# A nanobody against holo-[acyl-carrier-protein] synthase

How does a binder grip a surface that is both charged and greasy? This site on holo-[acyl-carrier-protein] synthase, from an unclassified Gemmatimonadota bacterium, mixes arginines and acidic groups with hydrocarbon side chains. Covering hydrocarbon is favorable, but stripping water from a charge has a cost that a new partner must repay. All structures and outcomes here come from computation, not experiment.

Target sequence: MGTIGVGIDVVPVERVQEMLDRHGDRVLKRLFTPGELARATDLAHQALHLAGRLAAKEAAYKALSADGADLGIGWQSIEVERLADGRPQLVLHGPALARFRALGASRCHVSLSHDGGVAAAIVLIE

Starting nanobody: QVQLVESGGGLVQVGGSLRLSCVVSGSISRSDNMGWYRQAPGKRREMVADIIFGDLTEYAGSVKGRFTISRDNAKKTSYLQMNNVKPEDTGVYYCRLSSLGTYWGQGTQVTVSS

The predicted pose of the binder on its target:
């Protein structure tokens, strides 16, 4: 079975920091699950960690909507977890999971990186 | 390159309505922020409305309840619906896109008259 969808996104860390400074907890609760917020305990690098998660969520959205459809999939339907060894893993909920299944997909892969003030993520669905 | 083209500005009577549009020439993502700023003569450019990560909207206190920001990703367009306008809403309105860089439109004049 081949690749069903691929998505990539980049998020400047400074943009996330501005979001935190101007909008505080309200925006965090709209974009992240309680589990993701609970795991964001490194306040000194909070914007960096959140930028990576936002990039991963959007990359996943793009992979699920590769045909250009507006799926109405919210940010909280795509959750980013960390495995014990620190690697990221995606957990799909609600509309995102439903779309994943409708595509006949069985695996979702994610990779994150950051450098030069930018967080990047790629997601592949097969 | 990314270019922002604003339209819809002009003369509007107090209490009236006006809709501003901003079309983006490049690719955009839900993770890009879009916003509208304004500048009255002798004042600094101030935030009017923002859409953050395609989801959360924020407004300056002076326009909350009267203005609505929206975006259409298929059309690569941001809208500012201005209702019940007041004289203090007069100024040059600028579209802003925050992606890897920050981009501004040329500005469109809104003049509120009685």
């Amino acid at each position: 079975m081949g690749t069903i969808g691929v998505g990539i996104d980049v998020v400047p860390v400074e943009r996330v920091q501005e979001m935190l400074d101007r909008h505080g907890d309200r925006v965090l609760k709209r974009l992240f699950t309680p589990g993701e917020l609970a795991r964001a305990t490194d306040l000194a690098h909070q914007a960096l960690h959140l930028a990576g998660r936002l990039a991963a969520k959007e990359a996943a959205y793009k992979a699920l909507s590769a045909d250009g459809a507006d799926l109405g999939i919210g940010w909280q339907s795509i959750e980013v977890e960390r495995l014990a060894d620190g690697r990221p893993q995606l957990v799909l909920h609600g509309p995102a999971l439903a779309r994943f299944r409708a595509l006949g997909a069985s695996r979702c892969h994610v990779s994150l990186s950051h450098d030069g003030g930018v967080a990047a993520a790629i997601v592949l669905i097969e | 390159q990314v270019q922002l083209v604003e339209s819809g500005g002009g003369l509007v009577q107090v209490g009236g309505s006006l809709r501003l549009s901003c079309v983006v020439s490049g690719s955009i993502s839900r993770s890009d922020n879009m916003g509208w700023y304004r500048q009255a003569p002798g004042k600094r450019r101030e935030m009017v409305a923002d859409i953050i990560f395609g989801d959360l909207t924020e407004y300056a206190g002076s326009v909350k309840g009267r203005f609505t920001i929206s975006r259409d990703n298929a059309k690569k367009t941001s809208y500012l619906q201005m209702n019940n306008v007041k004289p203090e809403d007069t100024g040059v309105y600028y579209c802003r896109l925050s992606s890897l860089g920050t981009y501004w439109g040329q500005g469109t004049q809104v003049t509120v008259s009685s």

Numbering runs sequentially along each chain, without an antibody scheme. Swaps are always in the binder, and each candidate is built from and compared with the best design so far.

## The CDR1 and CDR2 loops

Binder Asp55 forms a salt bridge with target Arg30 and rests against target Trp75. True or false: Asp55Ala would outperform the starting design.

Prediction: true, and the swap is kept. Ala55 hydrogen-bonds to target Arg30 through its backbone, and binder Glu58 gains a salt bridge to target Arg22. The old bridge perhaps never repaid the cost of partly burying a carboxylate.

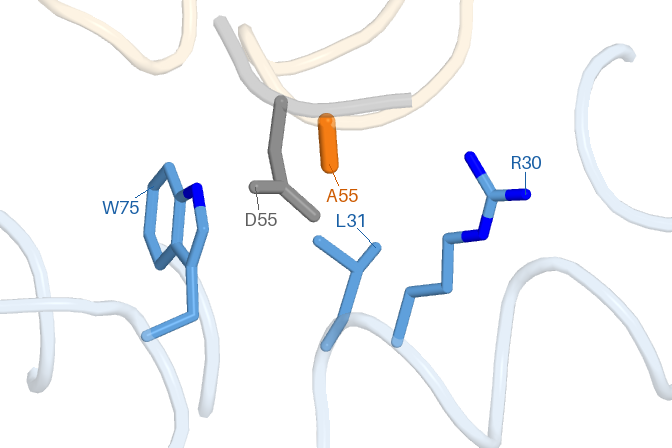
Asp55Ala near target Arg30, Leu31 and Trp75, with the old side chain gray, the new one orange and target residues blue. These views use one predicted model apiece and draw its polar contacts as dashes; the text follows the consensus of the predictions, so the two can differ.

Binder Arg30 forms a salt bridge with target Glu58, lies against target Glu58, Tyr61 and Trp75, and hydrogen-bonds to the backbone of target Ile73. What does Arg30Ile do to binding?

Prediction: binding becomes far weaker, and no reliable pose emerges. A short, branched hydrocarbon can supply neither the charge nor the side-chain hydrogen bonds, which probably explains the loss.

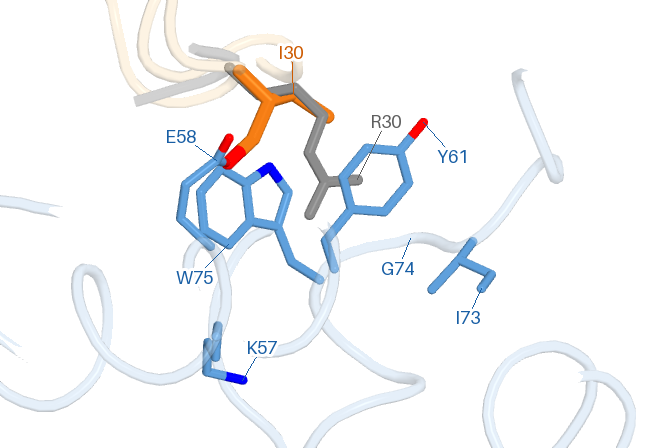
Arg30Ile near target Glu58, Tyr61, Ile73 and Trp75.

Binder Ser31 hydrogen-bonds to target Asp9 and, through its backbone, to target Arg15. Would Ser31Thr impair recognition?

Prediction: no, recognition improves, and the swap carries forward. Thr31 keeps both bonds and nestles against target Val11, Leu54, Glu58 and Trp75. Its extra methyl group likely fills a gap without sacrificing the hydroxyl.

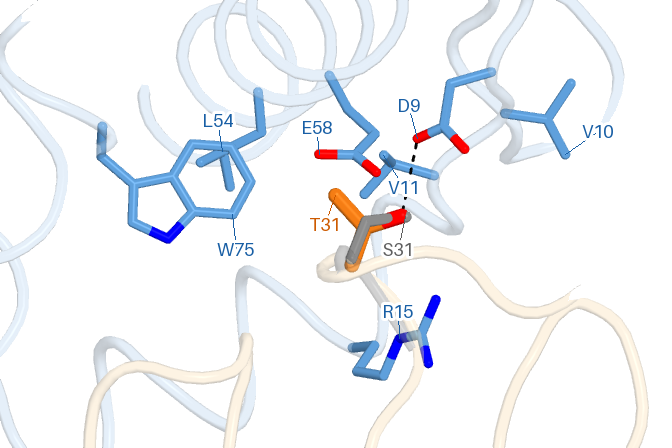
Ser31Thr among target Asp9, Val11, Arg15, Leu54, Glu58 and Trp75.

Now take Arg30Asp, Phe53Leu and Leu56Ser together. Binder Arg30 pairs with target Glu58, Phe53 sits among target Val11, Met19, Leu31 and Leu54, and Leu56 covers target His23, Arg26 and Val27. Which way does binding move?

Prediction: sharply downward, with no trustworthy pose. An acid facing target Glu58 and two shrunken hydrophobic side chains could all hurt, and their effects cannot be separated here.

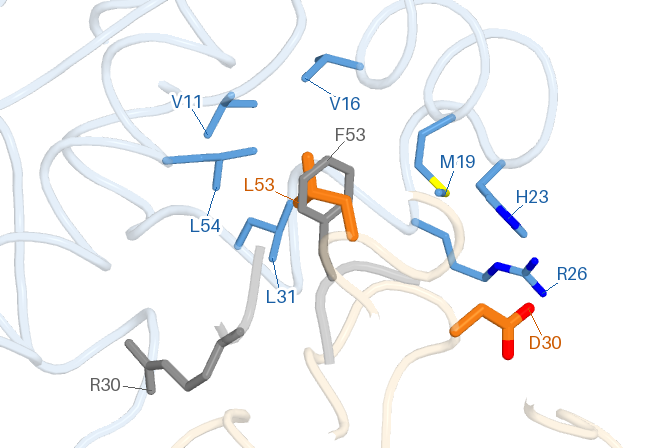
Phe53Leu and Arg30Asp, with target residues including Val11, Met19, Leu31 and Leu54.

Binder Ala55 reaches target Arg30 through a backbone hydrogen bond. True or false: Ala55Ser would beat the best design so far.

Prediction: false, it underperforms. The bond survives, but binder Ile52 loses contact with target Met19, and binder Leu56 with target Arg26. Since alanine beats both aspartate and serine, this spot seems to prefer a small nonpolar group.

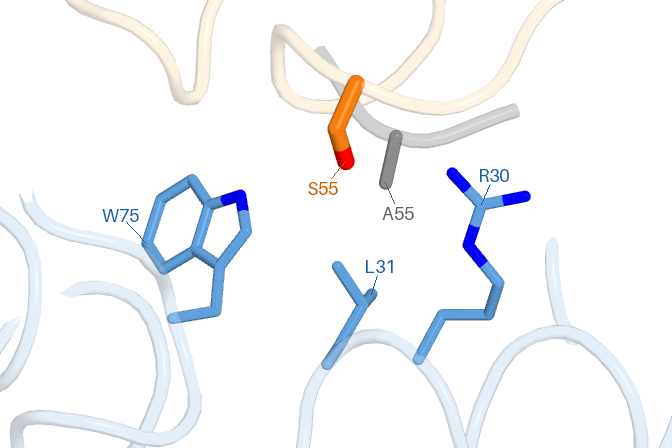
Ala55Ser beside target Arg30, Leu31 and Trp75.

The next candidate combines Arg30Lys, Leu56Thr and Leu100Gly. Binder Arg30 bridges to target Glu58, Leu56 lies on target His23, Arg26 and Val27, and Leu100 touches target Val10 and Val118. What follows for binding?

Prediction: it becomes much weaker, and the model finds no convincing pose. Lysine keeps the charge but lacks arginine's flat, multiply bonding tip. Losing both leucines could matter just as much.

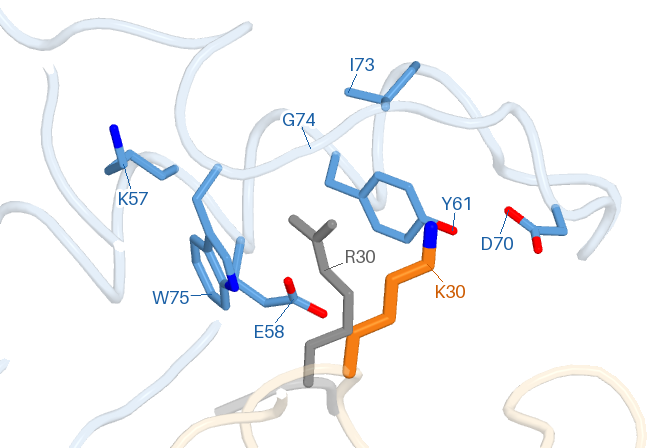
Arg30Lys, laid onto the earlier design's pose, near target Glu58, Tyr61, Ile73 and Trp75.

## Around the helices and CDR3

Binder Ser29 hydrogen-bonds to target Asp9 and Lys62, Leu56 covers target His23, Arg26 and Val27, and binder Glu58 pairs with target Arg22. Would Ser29Arg, Leu56Tyr and Glu58Tyr together impair recognition?

Prediction: yes, recognition suffers. Arg29 gains a salt bridge to target Asp9 but approaches the like charge of target Arg15. Tyr56 hydrogen-bonds to target Arg26, while Tyr58 gives up the bridge to target Arg22. Binder Arg30 and Thr31 both lose hydrogen bonds, so the new contacts may come at the expense of established ones.

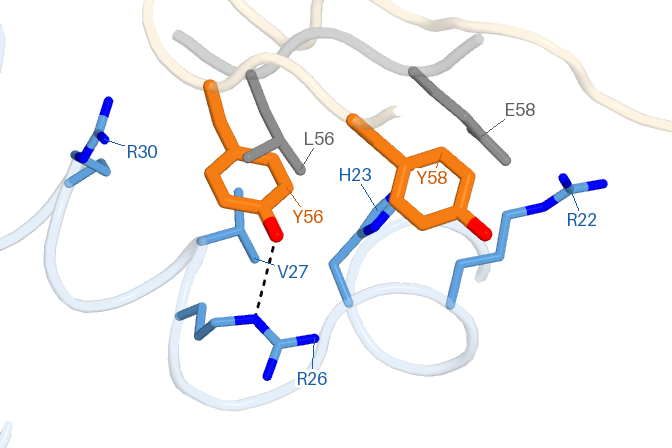
Leu56Tyr and Glu58Tyr beside target Arg22, His23, Arg26 and Val27.

Binder Asn33 only grazes target Arg15, Gly54 has no steady partner, and Ser98 bonds to target Arg15 through its backbone. Where does binding go with Asn33Asp, Gly54Asn and Ser98Tyr?

Prediction: upward, and all three swaps are kept. Asp33 forms a salt bridge with target Arg15, while Tyr98 lies against that arginine and hydrogen-bonds to target Glu18. Asn54 just brushes target Trp75. Surrounding the arginine with an acid and a ring plausibly helps, though no single swap can claim the gain.

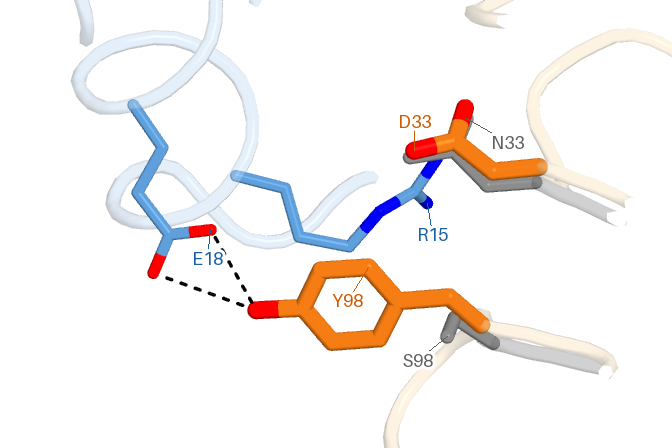
Ser98Tyr and Asn33Asp with target Arg15 and Glu18.

In the binder's CDR3, Tyr98 engages target Arg15 and Glu18, Ser99 skims target Pro12 and Arg15, and Leu100 rests on target Val10, Pro12 and Val118. True or false: Tyr98Leu, Ser99Asp and Leu100Phe together would outperform the best design so far.

Prediction: false, the candidate falls far behind. Leu98 loses the bond to target Glu18, while Asp99 and Phe100 keep their predecessors' partners. Elsewhere, binder Thr31 leaves target Leu54 and binder Glu58 loses its salt bridge. These modest changes do not clearly explain so large a drop.

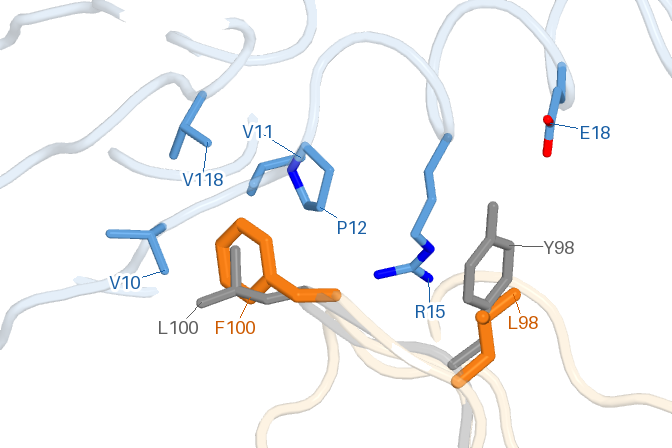
Leu100Phe and Tyr98Leu near target Val10, Pro12, Arg15, Glu18 and Val118.

## The hydrophobic pocket and its polar rim

Binder Ser29 bonds to target Asp9, Phe53 occupies the pocket of target Val11, Arg15, Met19, Leu31 and Leu54, and Leu56 covers target His23, Arg26 and Val27. What consequence do Ser29Phe, Phe53Lys and Leu56Phe have together?

Prediction: binding weakens greatly, leaving no dependable pose. Burying lysine's charge in a mostly greasy pocket is a likely cause, although either new ring could also crowd the interface.

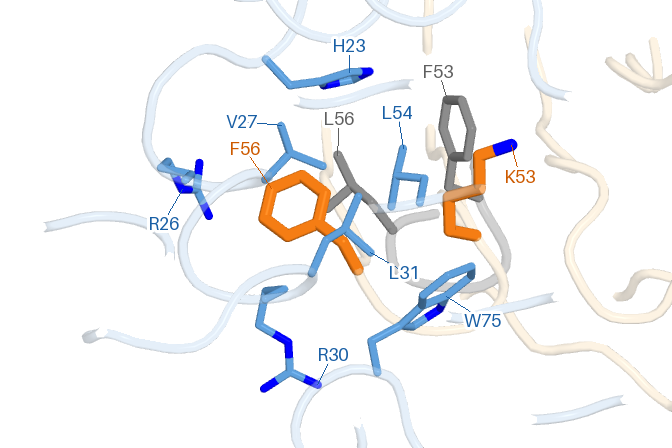
Phe53Lys and Leu56Phe near target His23, Arg26, Val27, Leu31 and Leu54.

Consider binder Ser29 alone, with its hydrogen bond to target Asp9. Would Ser29Thr impair recognition?

Prediction: yes, it would. Thr29 loses that bond and leans on target Glu58 and Lys62, while binder Thr31 and Ala55 slip off target Leu54 and Leu31, respectively. The methyl group that suits position 31 may misplace the hydroxyl here.

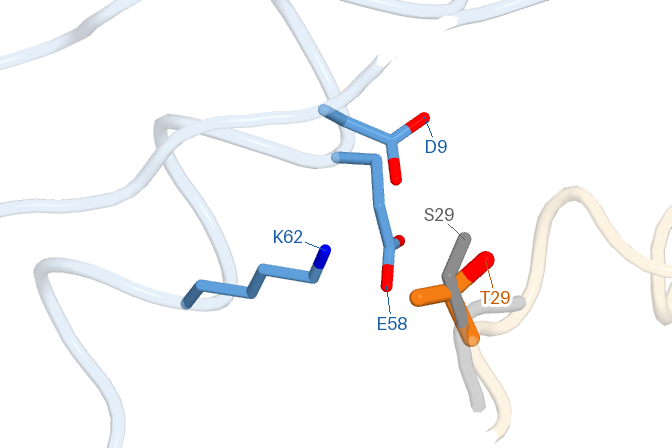
Ser29Thr near target Asp9, Glu58 and Lys62.

Binder Phe53 touches target Val11, Arg15, Met19, Leu31 and Leu54, and its backbone bonds to target Trp75. Which way does binding move with Phe53Leu alone?

Prediction: steeply downward. Leu53 keeps the backbone bond but reaches only target Met19 and Leu31 within the pocket. It is greasy, but apparently too small or the wrong shape to fill the space.

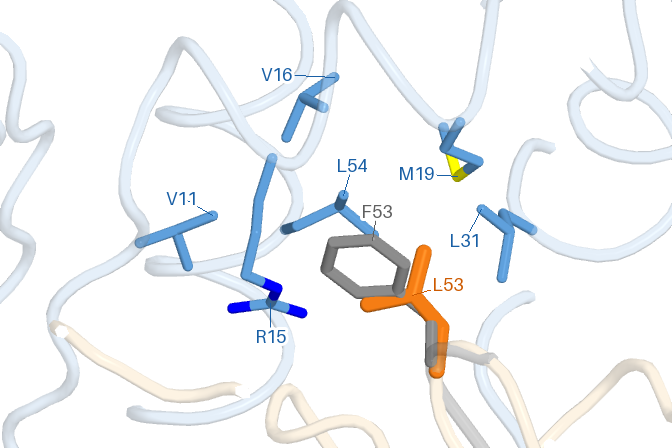
Phe53Leu among target Val11, Arg15, Met19, Leu31 and Leu54.

Stay with binder Phe53 in that same pocket. True or false: Phe53Trp would outperform the best design so far.

Prediction: false, it does far worse. Trp53 keeps all of phenylalanine's partners and adds target Val16, yet binder Thr31 and Ala55 lose their leucine contacts. The larger ring may wedge its neighbors away. Read alongside Phe53Leu, this suggests that fit matters more than bulk.

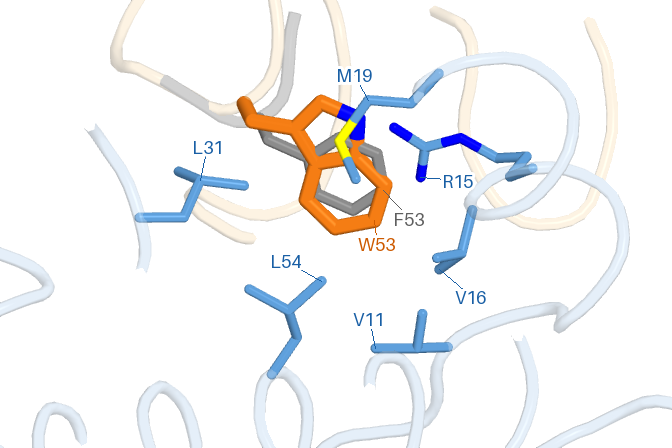
Phe53Trp among target Val11, Val16, Met19, Leu31 and Leu54.

Binder Ser29 bonds to target Asp9, binder Glu58 pairs with target Arg22, and Tyr98 engages target Arg15 and Glu18. What do Ser29Asn, Glu58Asp and Tyr98Ser together do to binding?

Prediction: it stays about the same, and the swaps are not kept. Asn29 bonds to target Lys62 instead, Asp58 preserves the salt bridge and touches target His23, and Ser98 hardly reaches target Arg15. Gains may offset losses, but neither Ser29 nor Tyr98 appears indispensable.

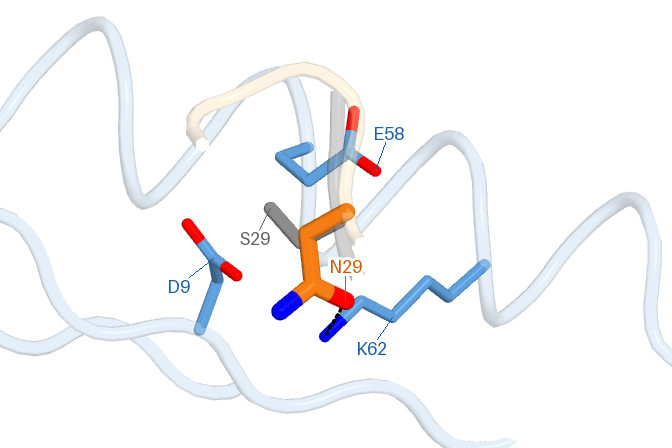
Ser29Asn near target Asp9, Glu58 and Lys62.

Binder Arg30 engages target Glu58, Tyr61, Ile73 and Trp75, Ser99 skims target Pro12 and Arg15, and Leu100 covers target Val10, Pro12 and Val118. Would Arg30Gln, Ser99Thr and Leu100Met together impair recognition?

Prediction: yes, recognition declines. Thr99 and Met100 keep the same partners. Gln30 retains the packing and hydrogen-bonds to target Glu58, but loses the salt bridge and the bond to target Ile73. Those losses are the likeliest cause, though the swap is not isolated.

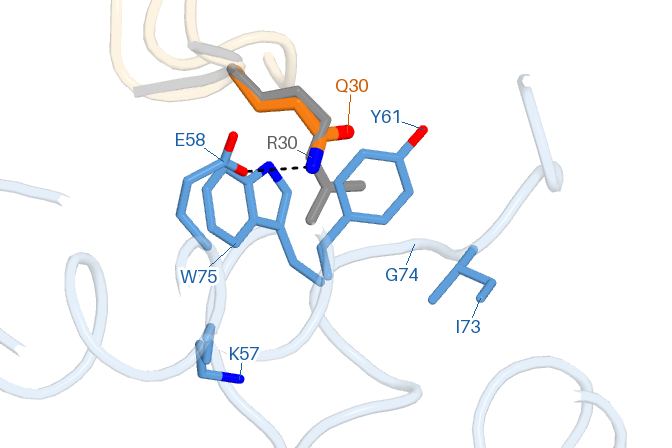
Arg30Gln near target Glu58, Tyr61, Ile73 and Trp75.

Return to binder Ser29 and its bond to target Asp9. Where does binding go with Ser29Arg on its own?

Prediction: a long way down. Arg29 forms a salt bridge with target Asp9 and bonds to the backbone of target Val10, but sits near positive target Arg15. Binder Thr31, Phe53 and Ala55 all lose some packing. Repulsion and bulk probably outweigh the new bridge.

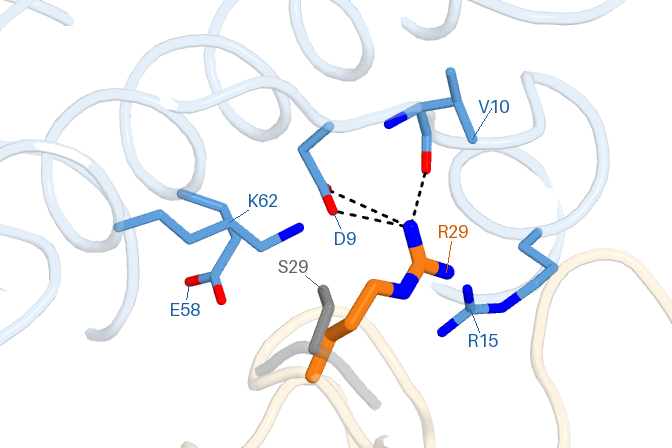
Ser29Arg near target Asp9, Val10, Arg15 and Lys62.

## The whole interface

The best design overall carries Ser31Thr, Asn33Asp, Gly54Asn, Asp55Ala and Ser98Tyr. It is predicted to bind far better than the starting nanobody, with a confidently modelled interface.

Final nanobody: QVQLVESGGGLVQVGGSLRLSCVVSGSISRTDDMGWYRQAPGKRREMVADIIFNALTEYAGSVKGRFTISRDNAKKTSYLQMNNVKPEDTGVYYCRLYSLGTYWGQGTQVTVSS

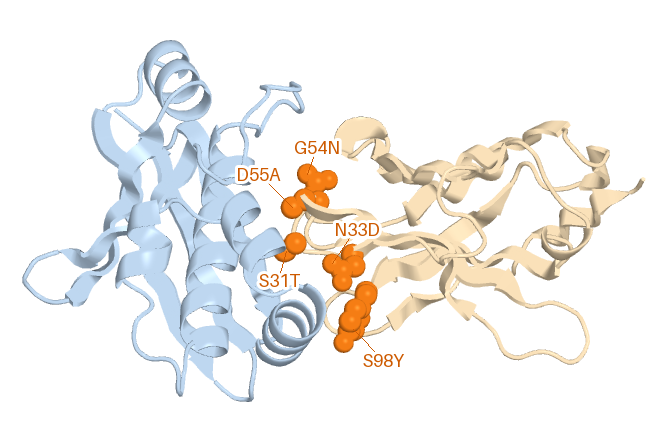
The final complex, with the target pale blue, the binder pale orange and side chains that differ from the start as orange spheres.

What does this target want? The predictions favor phenylalanine at binder position 53, fitted among target Val11, Met19, Leu31 and Leu54. They favor arginine at 30, facing target Glu58, Tyr61 and Trp75, although only the isoleucine swap tests it alone. Binder position 31 does best with threonine, 55 with alanine, and 29 with a compact polar residue such as serine.

With support only from combined swaps, the predictions also favor binder Asp33 and Tyr98 around target Arg15, an acid at binder position 58 facing target Arg22, and leucines at binder positions 56 and 100.

They argue against shrinking or enlarging binder Phe53, giving up binder Arg30, placing aspartate or serine at 55, and putting arginine or threonine at 29. At this site, an added contact seems to help only when the neighboring packing can accommodate it.